# Nanobody design against a Verrucomicrobiota glutaredoxin domain

A tryptophan lying between two closely spaced cysteines was the most distinctive residue of the site. The target was a glutaredoxin domain-containing protein from Verrucomicrobiota, and the binder was a 121-residue nanobody.

Target sequence: MNKPILYIKQGCPWCVEALAYFEQKQLQLNVVDVRTDPSKMNDLLEVSGQSKTPTLKNGDFVVADFDLEEFEEALSQNPIEAKKLGF

Starting nanobody: QVQLQESGGGLVQPGGSLRLSCAASGGIFSLSVMSWVRQAPGEGREWVSSIFRLSGRTFYADSVKGRFTIARDNVKNTLYLLMDSLKSDDTAVYYCAKGKKSYGGVDYRHWGQGTQVTVSS

Predicted starting complex, target first:
């Protein structure tokens, strides 16, 4: 199982909030900044079908364009995926 | 059910100070963005300030920077707006609002009833 990928844009307030949340949860992430690495924007489009951040991918599980309340709701609807992330 | 209740408004002279409070209940607020929005008589709503409750990052409208301070108390689930150096242009009803991420900004889904701030000599 590869580490979860968090797609961000540098300076995005929602991304800063997401990073703080995952740090608090002690989740190890591969953080990908699509603003400073345009080749990674194509990856984000391929995995999620859209270009907005923050977006998390863990295997086939994708939560796109989220705030933290939306993220926790996504976990509540997907308890197996929550356990894989350590939640 | 999310409930927001503002208090602390009143009549104050120019140059004075006020502290507004917003008591929050009926939901989870530690993961939310919370905001103060004001509406002057005959005007549309004007965003004033926001705080991201988890990180504590704050943002201010240019019209209030350096004069207003947004703060939180996560234990009491209370949001504050500390207003210094008040001007007549700050006269408005001040609303506390809980926000959700949206394209181009924040979508405010829950509002308090507001508290009146009047700045006059």
């Amino acid at each position: 199982m590869n580490k979860p990928i968090l797609y961000i844009k540098q300076g995005c307030p929602w991304c800063v909030e997401a990073l703080a949340y995952f740090e608090q949860k002690q989740l190890q992430l591969n953080v990908v900044d699509v603003r400073t690495d345009p080749s990674k924007m194509n990856d984000l489009l391929e995995v999620s079908g859209q270009s907005k951040t923050p977006t998390l991918k863990n295997g086939d599980f994708v939560v796109a364009d989220f705030d933290l309340e939306e993220f926790e709701e996504a976990l509540s609807q997907n308890p197996i995926e929550a356990k894989k992330l350590g939640f | 059910q999310v409930q927001l209740q503002e208090s602390g408004g009143g009549l104050v002279q120019p140059g004075g100070s006020l502290r507004l409070s917003c008591a929050a209940s009926g939901g989870i607020f530690s993961l939310s963005v919370m905001s103060w929005v004001r509406q002057a008589p005959g005007e549309g709503r004007e965003w004033v300030s926001s705080i991201f409750r988890l990180s504590g990052r704050t943002f201010y409208a240019d019209s209030v920077k350096g004069r207003f301070t947004i703060a939180r108390d996560n234990v009491k689930n209370t949001l504050y707006l500390l207003m210094d150096s008040l001007k007549s242009d700050d006269t408005a009803v001040y609303y506390c609002a809980k926000g959700k991420k949206s394209y181009g900004g924040v979508d405010y889904r829950h509002w308090g009833q507001g508290t009146q701030v009047t700045v006059s000599s």

All structures and outcomes here were predicted by a model, and none was measured. Numbering runs sequentially along each chain, without an antibody scheme. Every edit was made in the binder, and "the baseline" means the best design at that point.

## The binder's CDR2 and its neighbouring loops

The first mutant carried F52->H in CDR2. The starting design had no reliable pose on the target, so none of its residues had assignable contacts. Predicted affinity after the edit was reduced. The smaller, more polar ring left the pose uncertain too.

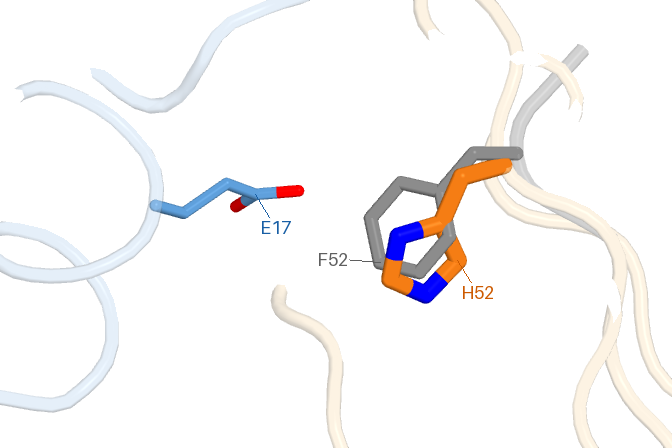
F52->H near target E17, with the old binder laid onto the new pose, the old side chain gray, the new one orange and target residues blue. Throughout, dashed lines are the polar contacts of just the one model drawn; the description keeps to bonds found in a majority of the models.

F52->Y added a hydroxyl to the same ring. With it, the binder was predicted to hold the target less firmly. No dependable pose emerged to explain why.

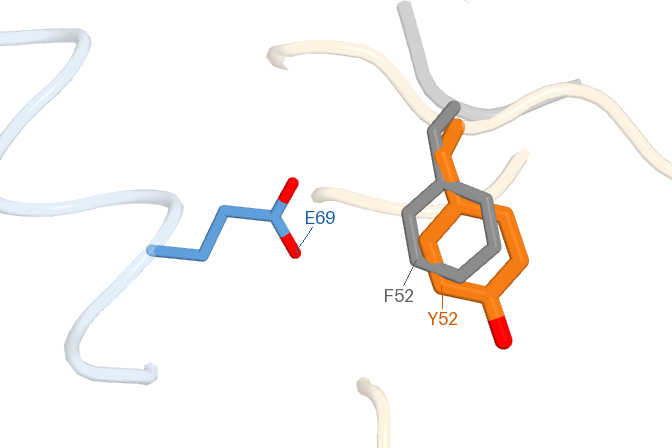
F52->Y near target E69, with the old binder laid onto the new pose.

The next mutant combined L31->R and V33->I in CDR1 with K100->F in CDR3. Owing to these edits, the modelled complex weakened. A positive charge had moved between loops, but the pose remained unsettled and no single edit could be blamed.

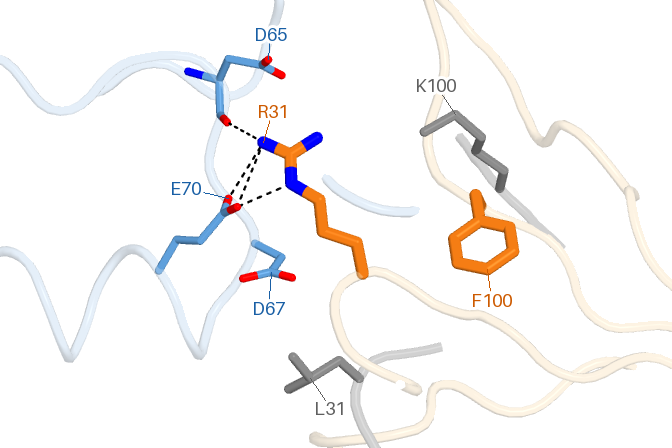
L31->R and K100->F near target D65, D67 and E70, overlaid in the new pose.

L31->K and S32->R made CDR1 more basic, while F52->N removed the CDR2 ring. What they did was reduce predicted binding. Placement was again too doubtful to suggest a cause.

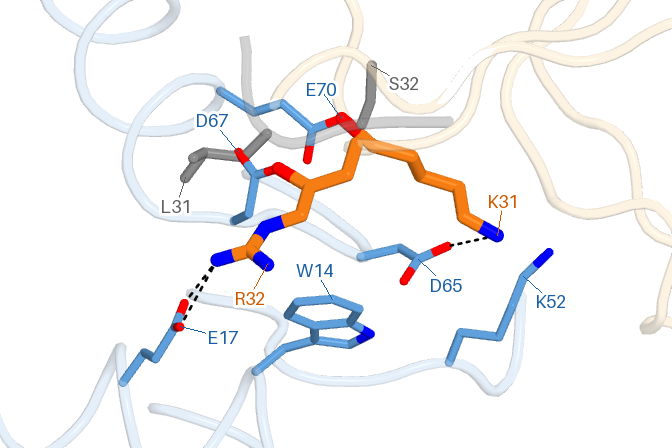
L31->K and S32->R near target W14, E17, K52, D65, D67 and E70, overlaid in the new pose.

F52->W, S55->G and R57->S enlarged that ring and trimmed two nearby side chains. This mutant was computed to be a worse binder than the baseline. It offered no trustworthy contacts to interpret.

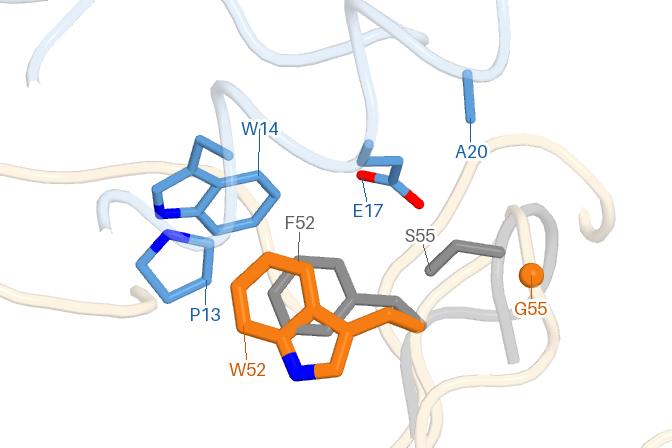
F52->W and S55->G near target P13, W14, E17 and A20.

L54->V shortened a hydrophobic side chain in CDR2. Predicted affinity improved, and this mutant became the baseline. The binder now had a well-defined pose, in which V54 hydrogen-bonded through its backbone to target E17 and nestled against target E17, A20, Y21 and L68. Valine probably fitted between these helical surfaces more easily than the longer leucine.

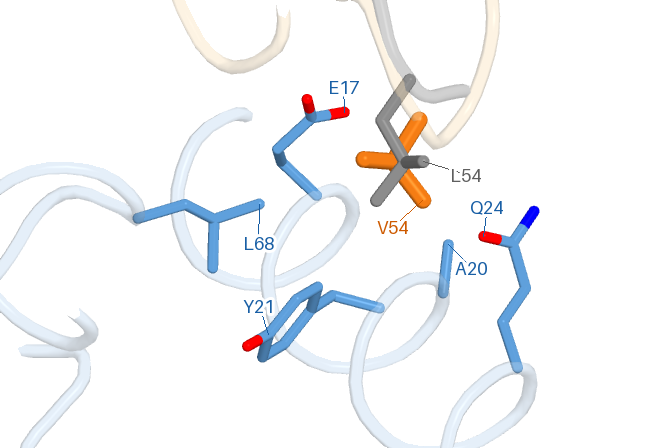
L54->V among target E17, A20, Y21, Q24 and L68.

## The target helix bearing W14 and E17

F52->I replaced a ring that, in the new baseline, rested on target P13, W14 and E17. With isoleucine, the binder was expected to hold the target far less firmly. The pose became uncertain. A flat aromatic face suits proline and tryptophan rings, and a branched chain probably could not reproduce that fit.

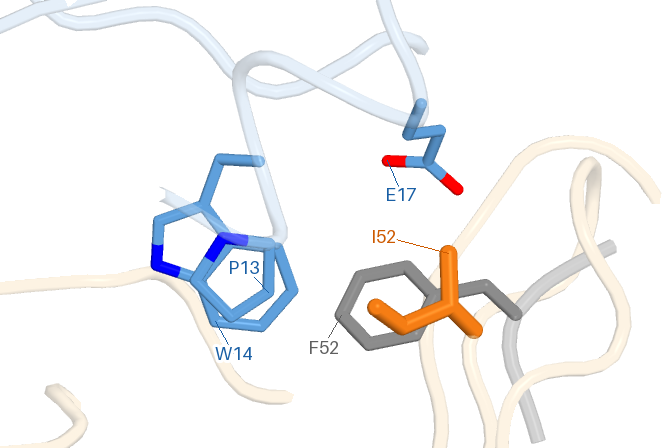
F52->I beside target P13, W14 and E17.

S55->N, R57->N and K101->M came together. Binder S55 and R57 had touched target V16, and S55 had hydrogen-bonded to E17 through both backbone and side chain. Binder K101 had lain against target W14 and D67, with a salt bridge to D65 and hydrogen bonds to D67 and the T53 backbone. Owing to the edits, the predicted complex weakened greatly and lost its defined pose. Methionine lacks lysine's charged tip, a plausible cause, although either asparagine could also have contributed.

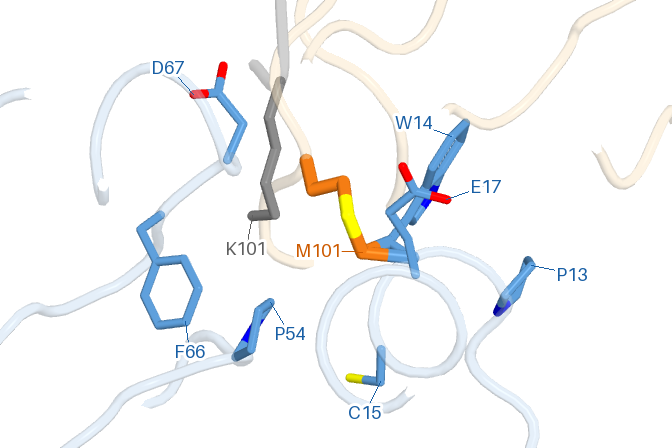
K101->M with target P13, W14, C15, E17, P54, F66 and D67.

V54->K, K101->R and V106->G altered the valine beside target A20, Y21 and L68, the lysine paired with target D65, and a valine that only grazed target W14. Their effect was to cut predicted binding sharply. No reliable pose remained. A long, charged side chain in the largely nonpolar niche at binder position 54 was one suspect, but the edits were not separated.

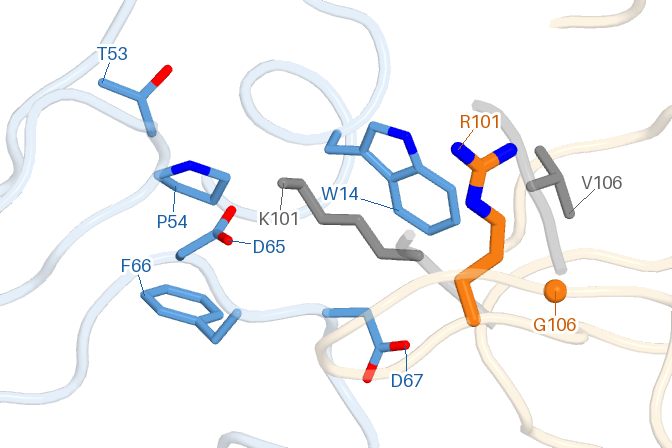
K101->R and V106->G laid onto the earlier pose, near target W14, T53, P54, D65, F66 and D67.

V54->R changed only the valine that sat against target E17, A20, Y21 and L68. The mutant was modelled as a far worse binder than the baseline. It could not be placed with confidence, and arginine was probably too long and polar for that space.

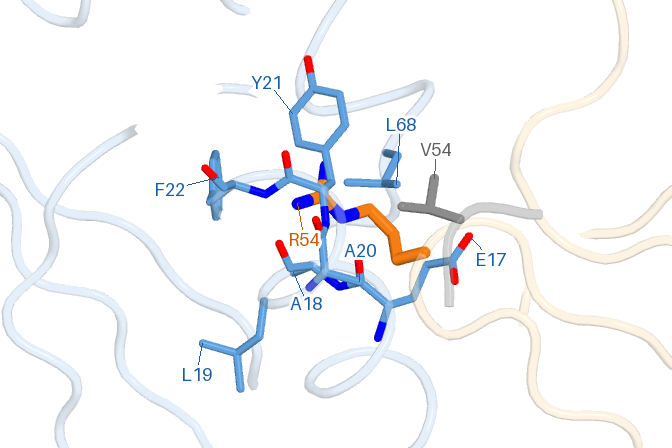
V54->R laid onto the earlier pose, among target residues including E17, A20, Y21 and L68.

F52->Y was tried again, now that the ring had partners in target P13, W14 and E17. Predicted affinity fell steeply. The pose was no longer dependable, suggesting that this patch accommodated even an added hydroxyl poorly.

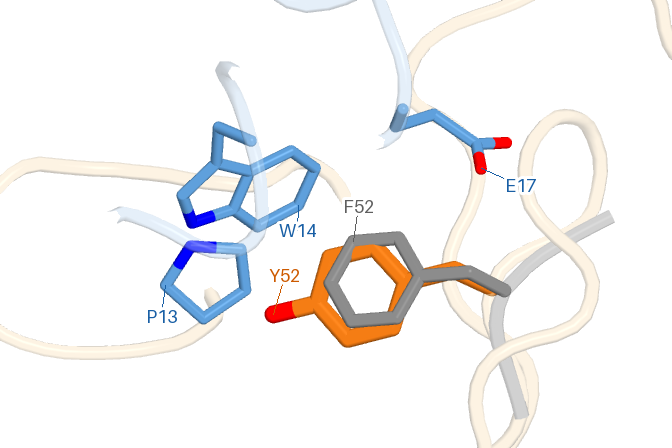
F52->Y laid onto the earlier pose, beside target P13, W14 and E17.

R53->G removed the side chain of a residue whose only contact was a backbone hydrogen bond to target E17. With glycine, the binder was predicted to hold the target far more firmly, and the edit was carried forward. The backbone bond survived, while binder S32 lost a hydrogen bond to target E69. These contacts did not explain the gain. Glycine may have let the loop turn around E17 with less strain.

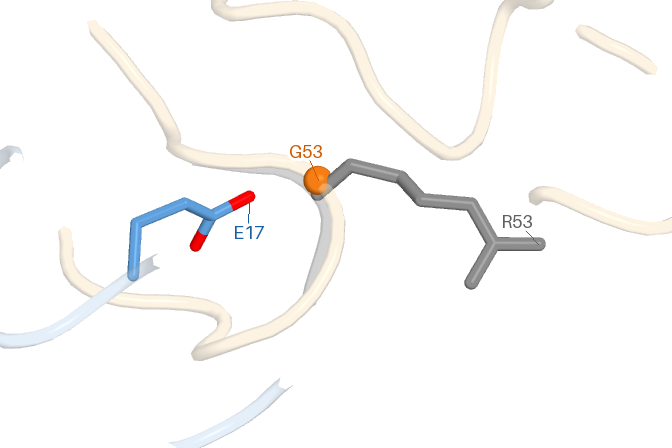
R53->G beside target E17.

V106->I enlarged the CDR3 residue that brushed target W14. The modelled complex stayed about as strong as before, so the baseline was kept. Isoleucine also scarcely reached W14, so its extra carbon probably buried little surface.

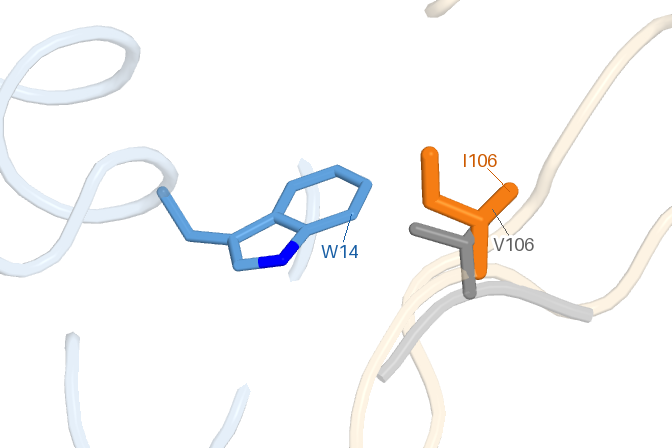
V106->I near target W14.

F52->H, S55->E and K98->Y replaced the ring on target P13, W14 and E17, the serine bonded to target E17, and a lysine salt-bridged to target E69. Together they greatly reduced predicted binding and left the pose unresolved. Poorer ring packing, repulsion between glutamates and a lost charge pair were all plausible causes.

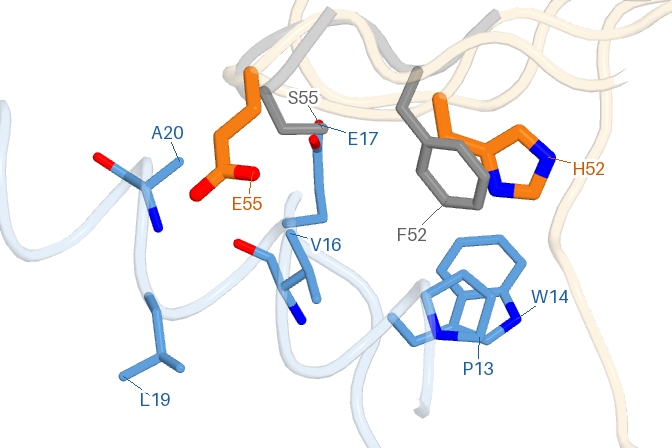
F52->H and S55->E laid onto the earlier pose, near target P13, W14, V16, E17, L19 and A20.

V54->S put a small polar residue where valine had met target E17, A20, Y21 and L68. This mutant was predicted to be a far worse binder than the baseline. Serine hydrogen-bonded through its backbone to target E17 and Q24, and through its hydroxyl to the E17 and Y21 backbones. However, it no longer packed against A20 or L68, and binder L31 and F59 lost contact with target E69 and P13, respectively. The added hydrogen bonds apparently did not repay the lost packing.

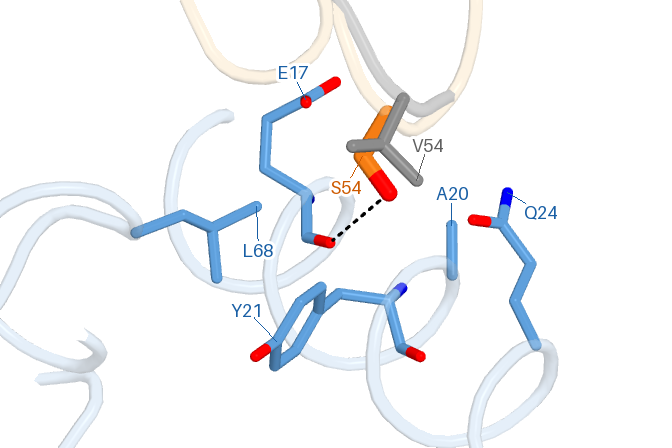
V54->S among target E17, A20, Y21, Q24 and L68.

## The charged edges at target K52 and E72

R57->S, Y103->D and V106->I changed residues that had, respectively, leaned on target V16, lain against target K52 and skimmed target W14. Predicted affinity improved, and all three edits entered the baseline. Binder D103 kept the K52 contact and added a salt bridge, despite lying near the like-charged target D65. Binder S57 hardly reached V16, S55 regained contact with it, and I106 remained marginal. Since V106->I alone had changed little, the new charge pair or the shorter residue 57 probably accounted for the gain.

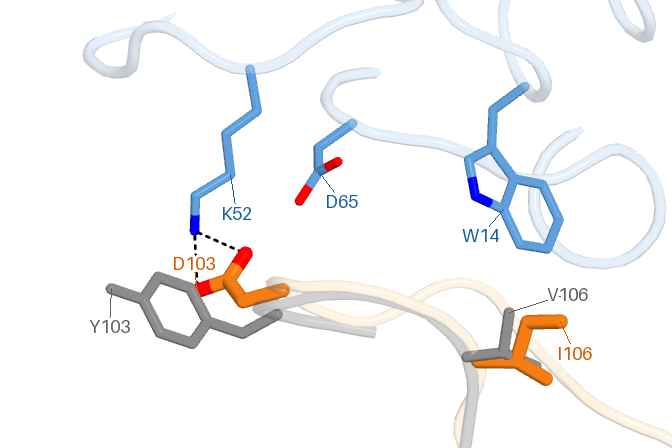
Y103->D and V106->I near target W14, K52 and D65.

L31->K replaced a CDR1 leucine that lay across target Y21, L68 and E72. With lysine, the binder was expected to hold the target less firmly, and the edit was dropped. Lysine kept those neighbours and added a salt bridge to E72. That pairing may not have covered the cost of bringing a charge near Y21 and L68.

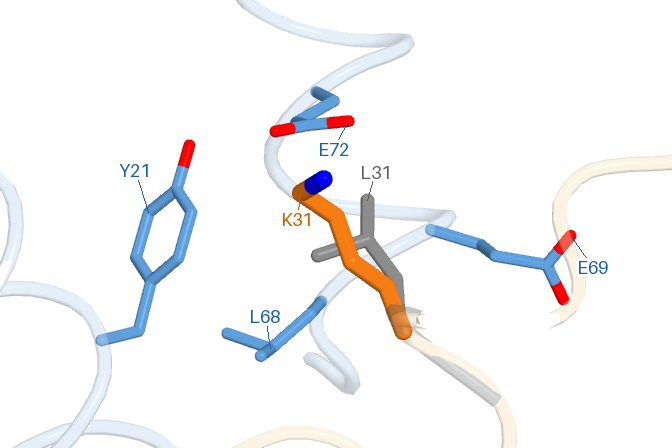
L31->K beside target Y21, L68, E69 and E72.

## The whole interface

The best design carried R53->G, L54->V, R57->S, Y103->D and V106->I. It was predicted to bind far better than the start, with a confidently modelled interface.

Final nanobody: QVQLQESGGGLVQPGGSLRLSCAASGGIFSLSVMSWVRQAPGEGREWVSSIFGVSGSTFYADSVKGRFTIARDNVKNTLYLLMDSLKSDDTAVYYCAKGKKSDGGIDYRHWGQGTQVTVSS

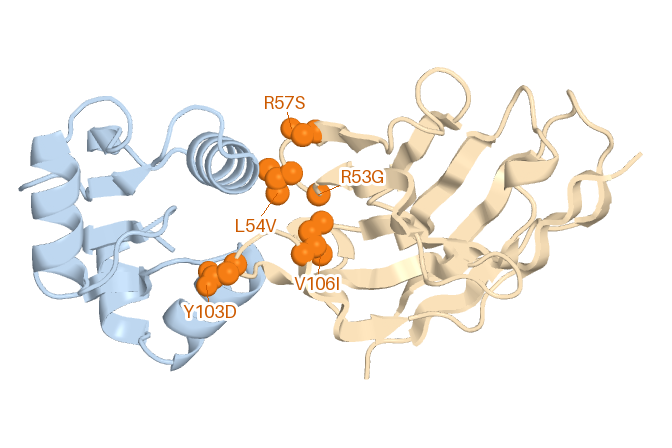
The final complex, with the target pale blue, the binder pale orange and side chains that differ from the start as orange spheres.

The predictions favoured a CDR2 that gripped target E17 through the backbones of binder residues 53 to 55 and the S55 hydroxyl. Glycine was much preferred to arginine at 53. Position 54 called for a compact hydrophobe, with valine outperforming leucine, arginine and serine. At 52, phenylalanine over target P13 and W14 fared better than every replacement tried, while binder F59 and V33 covered the same two residues.

Around that core, the favoured design matched charges, pairing binder K98, K100 and K101 with target E69, E70 and D65, and binder D103 with target K52. None of these pairs was tested alone. Binder position 31 preferred leucine to lysine, and 106 accepted valine or isoleucine. Above all, the predictions argued against replacing F52 or trading the nonpolar side chains at 31 and 54 for polar ones, even when the trade brought new hydrogen bonds or a salt bridge.